Mutating a minibinder against the chaperone DnaJ

The starting design is a 76-residue, three-helix minibinder that meets its target, the chaperone protein DnaJ, mainly through helices 1 and 3. All structures and binding effects here come from computation, not experiment.

Target sequence: MSDHYTTLGLNSSATLADVKKAFRQQASLWHPDKNAAPEAAARFRALQQAYEVLTDNDQRQAYDENRRRNLLDDPQATASEIWQHYFERVLDPSSRSAT

Starting binder: SNNMTPKEKDERVEEIGENAVRKVVAAKKRGESKEAIFKIIEDAVEEIQKVIPLTKHAAMALTIAGKENAEKYINQ

Structure prediction before any mutation:
């Protein structure tokens, strides 16, 4: 389980330009027509979902507000997801420069 | 003073959480006790509270979930 920023290798301060650039780079790498890895289709779909949310201003604002609201107002529902996010960012090789 | 924007506070909180995970990873590699690793989580939640005010319920939920996630990592 990962959030949309982690999926693109970004933090929540990423600009629209950063999101578009990260998507272009990652989509090229994971496109199932060019990448035979068994996980490529799933990763490509995750990239598309993250792109769709983070490049639409209204969807991104709702996504960011939901993350912030759940931590501050009702974190019981999201506390495990918050820690899973921290573990993914630290342990996931894709949160660093790709090899 | 509270001169940080909400976005800057979110970034600081993420930094604290990620640093806590790095400490848990290092502690597991050194064979430290579960109690020592749980302390890392508790300290991280205290640091987060210095950046953003949390209700008692929010702080407790974050601590419990942090310990559960760290324990899951330890047992892998």
């Amino acid at each position: 389980m990962s959030d949309h920023y982690t999926t693109l290798g970004l933090n929540s301060s990423a600009t629209l330009a950063d999101v578009k650039k990260a998507f272009r780079q990652q989509a090229s790498l994971w496109h199932p027509d060019k990448n035979a890895a068994p996980e490529a289709a799933a990763r490509f779909r995750a990239l598309q979902q993250a792109y769709e949310v983070l490049t639409d201003n209204d969807q991104r604002q709702a996504y960011d507000e939901n993350r912030r609201r759940n931590l501050l107002d009702d974190p019981q529902a999201t506390a495990s997801e918050i820690w899973q996010h921290y573990f993914e960012r630290v342990l996931d090789p894709s949160s660093r420069s790709a090899t | 003073s509270n001169n940080m924007t909400p976005k800057e506070k979110d970034e600081r909180v993420e930094e604290i959480g990620e640093n806590a995970v790095r400490k848990v990873v290092a502690a597991k590699k050194r064979g430290e006790s579960k109690e020592a690793i749980f302390k890392i989580i508790e300290d991280a939640v205290e640091e987060i509270q210095k950046v953003i005010p949390l209700t008692k319920h929010a702080a407790m939920a974050l601590t419990i979930a942090g310990k559960e996630n760290a324990e899951k990592y330890i047992n892998q």

Binder residues A20, V21, I41, L62 and N69 gather around target W83, and V21 also reaches target Y86, F87 and V90. Along binder helix 3, A61 lies against target P75 and Q76, A65 against target A79 and S80, and Y73 against target F87 and L91. Binder D10 and E18 form salt bridges with target R68 and R89, respectively. Each trial makes one mutation in the template, meaning the best design so far, and is compared with it.

Trial 1. Swap in V21M and the design ends up a weaker predicted binder. The helix 1 valine sits among target W83, Y86, F87 and V90, whereas the methionine variant cannot be placed reliably. A longer, flexible side chain may be hard to fit into this hydrophobic cluster. V21 stays.

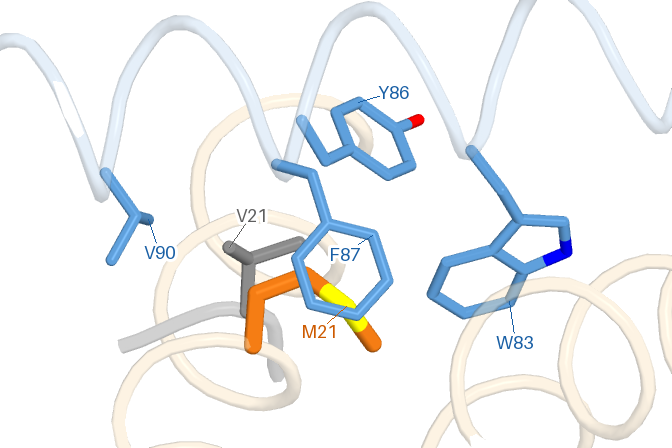
V21M beside target W83, Y86, F87 and V90, with the old side chain gray, the new one orange and target residues blue. Throughout, dashed lines are the polar contacts of just the one model drawn; only those that persist from model to model count as bonds in the text.

Trial 2. The binder bearing A58K is predicted to engage the target about as tightly as the template does. The helix 3 alanine only grazes target L71 and P75. Lysine rests against L71 and hydrogen-bonds to the backbone of target N70, but the cost of ordering a flexible, charged side chain may offset that. The template is unchanged.

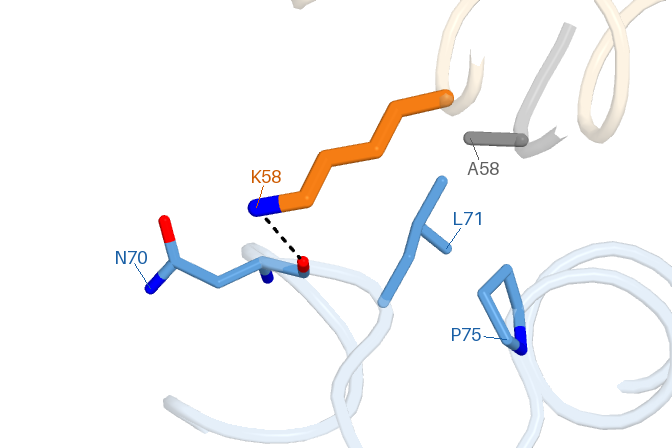
A58K with target N70, L71 and P75.

Trial 3. For the G66K variant, predicted binding strength shrinks sharply. The glycine in helix 3 just brushes target W83, and with lysine there no trustworthy pose emerges. Glycine's lack of a side chain probably leaves room that the tryptophan or the binder's own helices need. G66 stays.

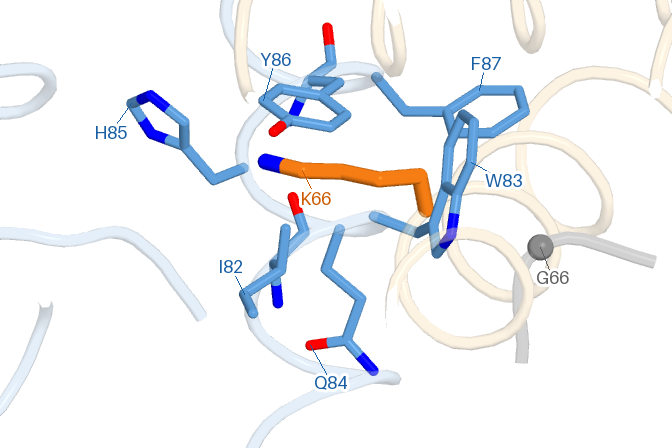
G66K overlaid on the earlier design's pose, with target I82, W83, Q84, H85, Y86 and F87.

Trial 4. Put in T55Y and the modelled binding ends up stronger. The threonine, in the loop before helix 3, has no consistent target contact. Tyrosine lies against target N70 and L72 and makes a backbone-mediated hydrogen bond with N70. Elsewhere, binder P6 gains a backbone hydrogen bond with target R69, while binder L62 stops packing against target W83. The large ring plausibly reaches surface that threonine cannot. This variant becomes the template.

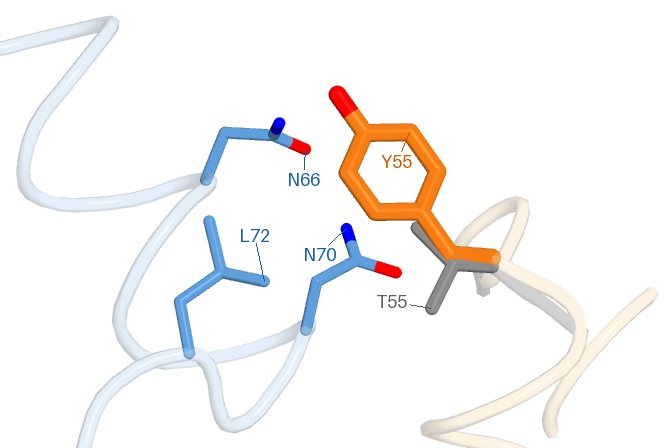
T55Y with target N66, N70 and L72, the old binder overlaid on the new pose.

Trial 5. With A65G, the binder is expected to engage the target far less tightly than the template does. Alanine's methyl group fits against target A79 and S80, and the glycine variant has no dependable pose. Removing the methyl likely costs both close packing and stability in helix 3, since glycine is a poor helix former. A65 stays.

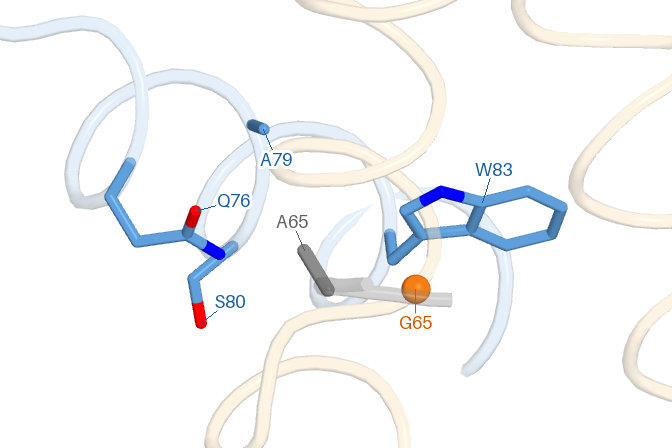
A65G overlaid on the earlier design's pose, with target Q76, A79, S80 and W83.

Trial 6. For the P6E variant, computed binding strength stays about the same. At the start of helix 1, glutamate keeps proline's backbone hydrogen bond with target R69 and adds a salt bridge to it. Binder I64 also picks up target Q76. A salt bridge at the rim competes with water, which may be why it buys so little. The mutation is not carried forward.

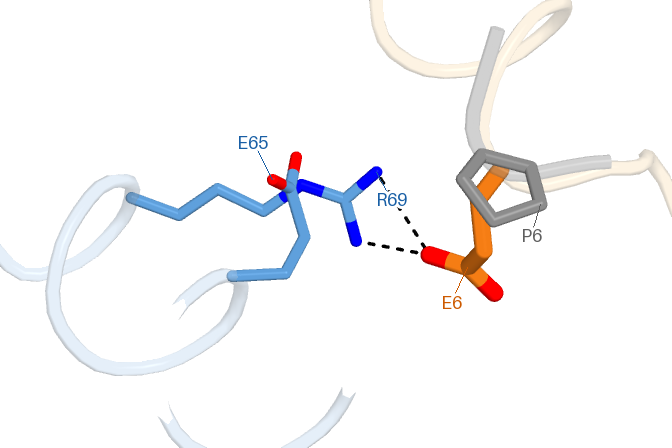
P6E with target E65 and R69.

Trial 7. Swap in A70R and the design ends up a much weaker predicted binder. The helix 3 alanine makes only glancing contact with target F87, and the arginine variant's placement is uncertain. A positive charge may be unwelcome next to this hydrophobic patch. The template is unchanged.

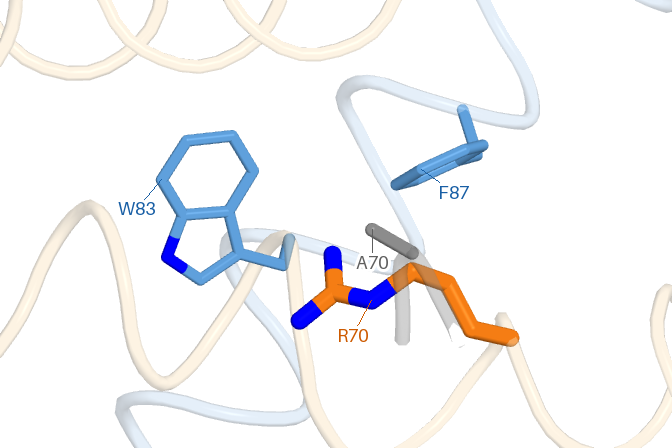
A70R overlaid on the earlier design's pose, with target W83 and F87.

Trial 8. The binder bearing E14M holds the target about as tightly as the template does in the model. In helix 1, glutamate hydrogen-bonds to target H85, leans on target Y86 and forms a salt bridge with target R89. Methionine packs against all three, apparently trading polar interactions for nonpolar ones of similar value. E14 stays.

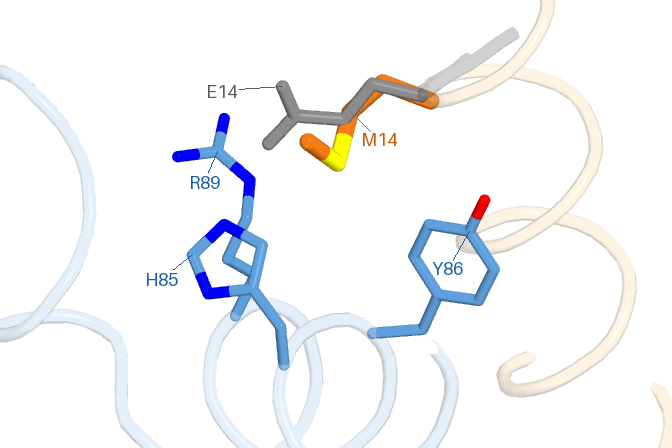
E14M with target H85, Y86 and R89.

Trial 9. For the A70Y variant, predicted binding strength grows greatly. Tyrosine, like the alanine it replaces, only skims target F87, so direct contact does not explain the gain. The changes lie elsewhere: binder V24 meets target F87, binder I52 meets target E65 and binder P53 meets target A62, while binder P6 loses its hydrogen bond with target R69. The ring may settle the binder's helices into a better fit, which would make chemistry more important than size here, given the arginine result. This variant, carrying T55Y and A70Y, becomes the template.

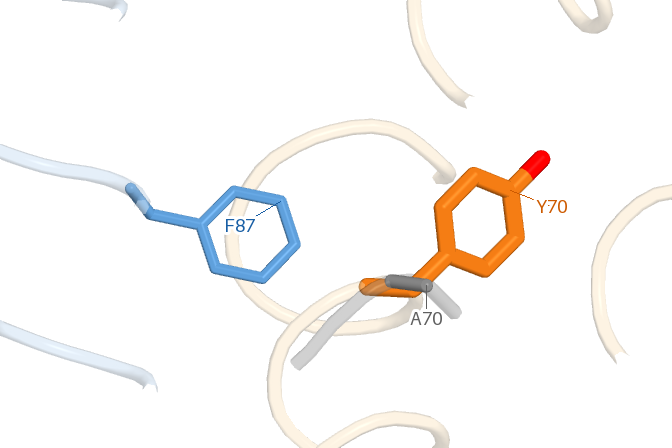
A70Y with target F87, the old binder overlaid on the new pose.

Trial 10. Introduce A61T and the expected binding ends up far weaker. The helix 3 alanine nestles against target P75 and Q76, with a backbone hydrogen bond to Q76. Threonine keeps both neighbors and adds target L71, but loses that bond. Binder D10 and L62 gain packing against target E65 and W83, respectively, yet D10 loses its salt bridge with target R68 and binder E14 leaves target Y86. A branched side chain in a tight spot seems to shift the whole binder. A61 stays.

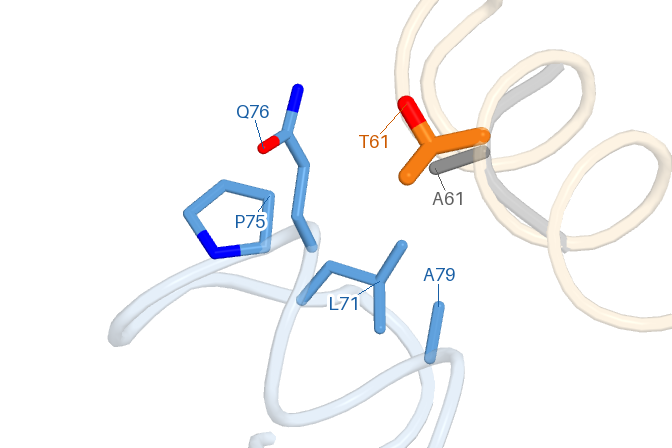
A61T with target L71, P75, Q76 and A79, the old binder overlaid on the new pose.

Trial 11. The binder bearing Y55P is predicted to grip the target much less tightly than the template does. By now the loop tyrosine covers target A62, N66 and L72 and has a backbone hydrogen bond with N66. Proline retains only L72. Binder L54 and L62 pick up target L71 and W83, respectively, while binder V24 loses target F87. Proline's short reach and constrained backbone probably both hurt, consistent with tyrosine's advantage over threonine. Y55 stays.

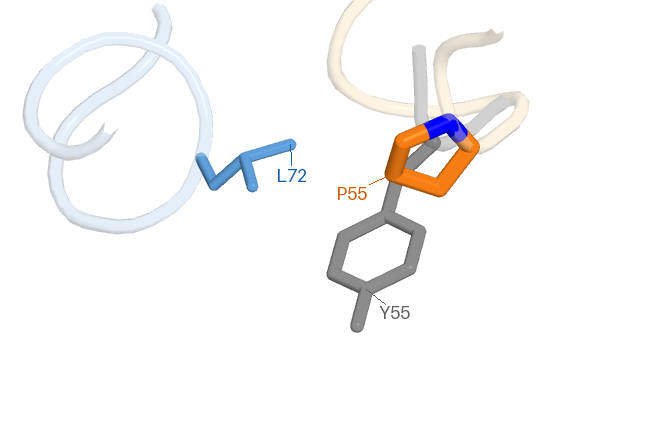
Y55P with target L72, the old binder overlaid on the new pose.

Trial 12. For the A58S variant, modelled binding strength drops. Serine keeps alanine's contact with target L71 and adds a hydrogen bond to target N66, but binder V24 loses target F87 and binder I64 loses target Q76. Serine favors helices less than alanine or lysine does, which could explain why lysine was tolerated here and serine is not. A58 stays.

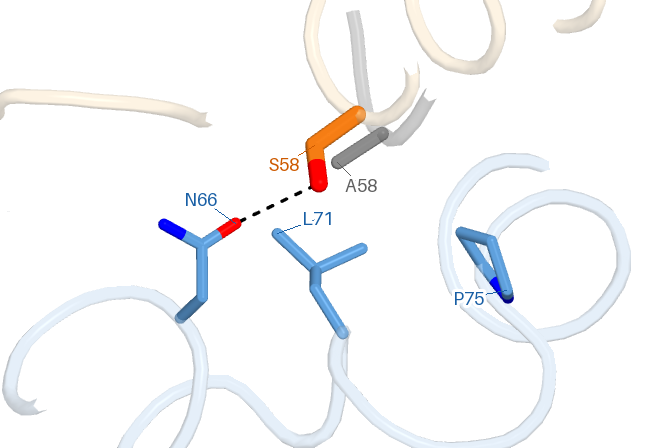
A58S with target N66, L71 and P75.

Trial 13. Swap in L62F and the design ends up a far weaker binder by prediction. The helix 3 leucine sits against target A79 and I82, with a backbone hydrogen bond to target W83. Phenylalanine keeps these and also presses on target L71 and W83, and binder E18 gains target Y86. However, binder A61 loses its hydrogen bond with target Q76, and binder I52 leaves target E65. The rigid ring may wedge neighboring parts of the interface apart. L62 stays.

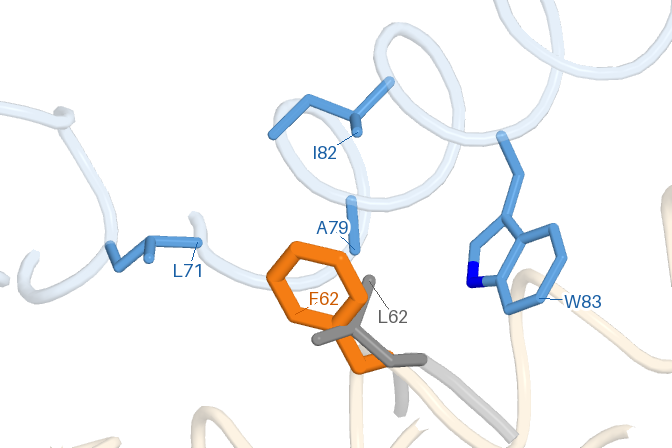
L62F with target L71, A79, I82 and W83.

Trial 14. With Y73F, the binder is expected to engage the target roughly as tightly as the template does. Near the end of helix 3, either ring lies against target Q84, F87, E88 and L91. Phenylalanine gives up the hydrogen bonds to Q84 and E88, while binder E14 and V24 lose target Y86 and F87, respectively. The ring evidently matters more than its hydroxyl. The template keeps Y73.

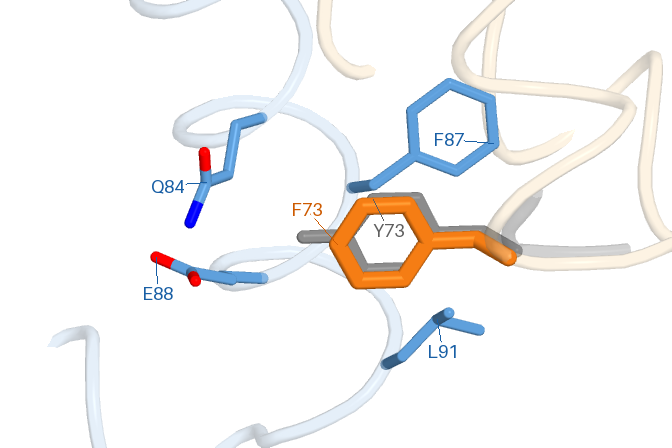
Y73F with target Q84, F87, E88 and L91.

Trial 15. For the H57R variant, computed binding strength falls steeply. Early in helix 3, histidine rests against target P75, whereas arginine finds no lasting partner. Target Q76 also loses its hydrogen bond with binder A61 and its contact with binder I64. A compact ring against the proline probably steadies this end of the helix. H57 stays.

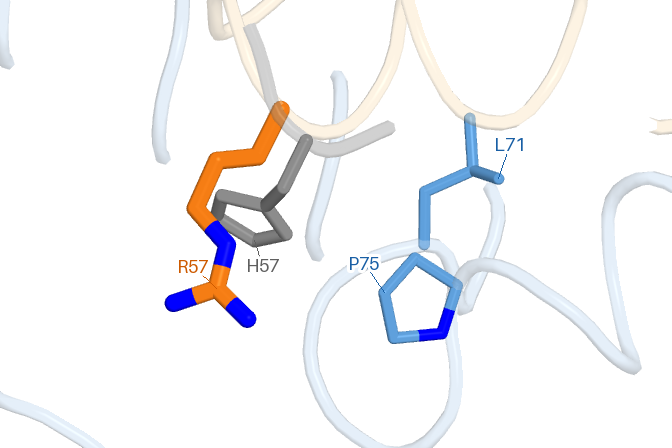
H57R with target L71 and P75.

Trial 16. Put in P6F and the predicted binding ends up much weaker. In this template, proline only brushes target R68. Phenylalanine reaches target A62, and binder Y55, H57 and A58 gain contacts with target N70. Meanwhile, binder D10 loses its salt bridge with target R68, binder E14 leaves target Y86 and binder I52 leaves target E65. Unlike the glutamate tried earlier, the ring seems to draw the binder into a poorer position. P6 stays.

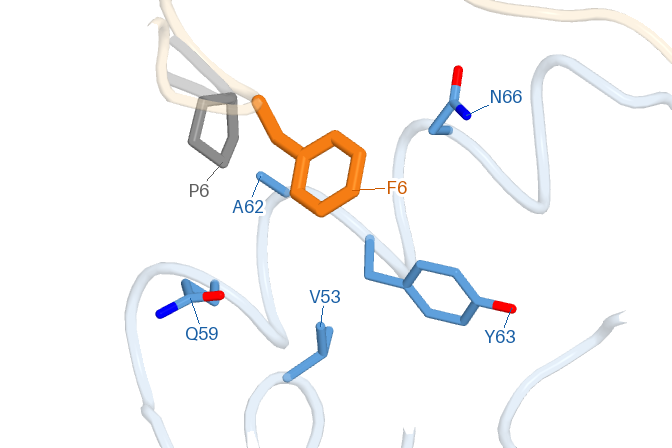
P6F with target V53, Q59, A62, Y63 and N66, the old binder overlaid on the new pose.

Trial 17. The binder bearing V21T engages the target about as tightly as the template does, according to the model. Threonine keeps valine's contacts with target Y86, F87 and V90 but not W83. Binder A20 also loses W83, and binder E18 loses V90. Threonine has nearly valine's shape, so together with the methionine result this suggests that compactness counts for more than strict hydrophobicity here. V21 stays.

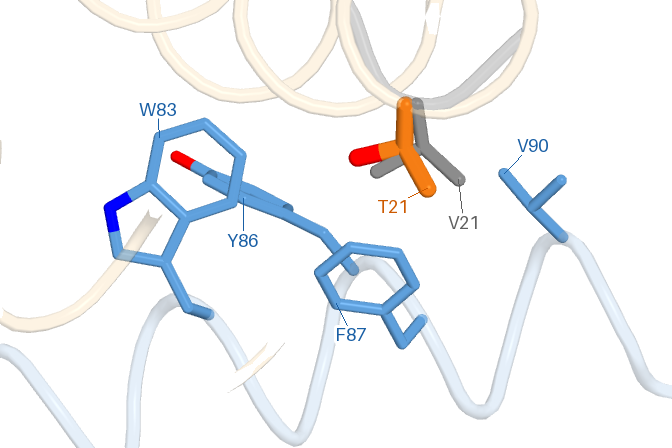
V21T with target W83, Y86, F87 and V90.

The best design overall is the one from trial 9, carrying T55Y and A70Y. It has a confidently modelled interface and is predicted to bind far better than the start.

Final binder: SNNMTPKEKDERVEEIGENAVRKVVAAKKRGESKEAIFKIIEDAVEEIQKVIPLYKHAAMALTIAGKENYEKYINQ

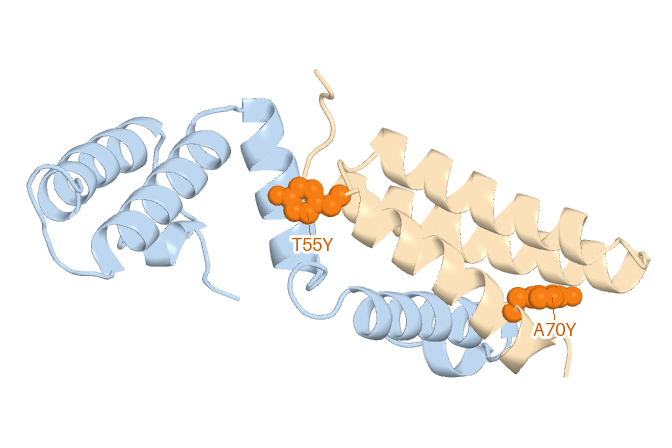
The final complex, with the target pale blue, the binder pale orange and side chains that differ from the start shown as orange spheres.

So what does this target want? The predictions favor close, mostly nonpolar coverage of target W83, Y86, F87 and V90, with a compact branched residue at binder position 21 and an aromatic ring at 73. Facing target P75 through I82, they favor keeping binder H57, A61, L62 and A65, with G66 alongside. They also favor tyrosine at binder 55, spanning target A62, N66 and L72, and at binder 70, where the benefit appears indirect.

Binder D10 and E18 supply acidic partners for target R68, R69 and R89, although adding a salt bridge at binder 6 or removing one at 14 makes little predicted difference. The models argue against extra bulk at binder 21, 61, 62 and 66, arginine at 57 or 70, phenylalanine at 6, proline at 55, serine at 58 and glycine at 65. Above all, they favor side chains that preserve the overall fit, since a new local contact often comes at the expense of others across the interface.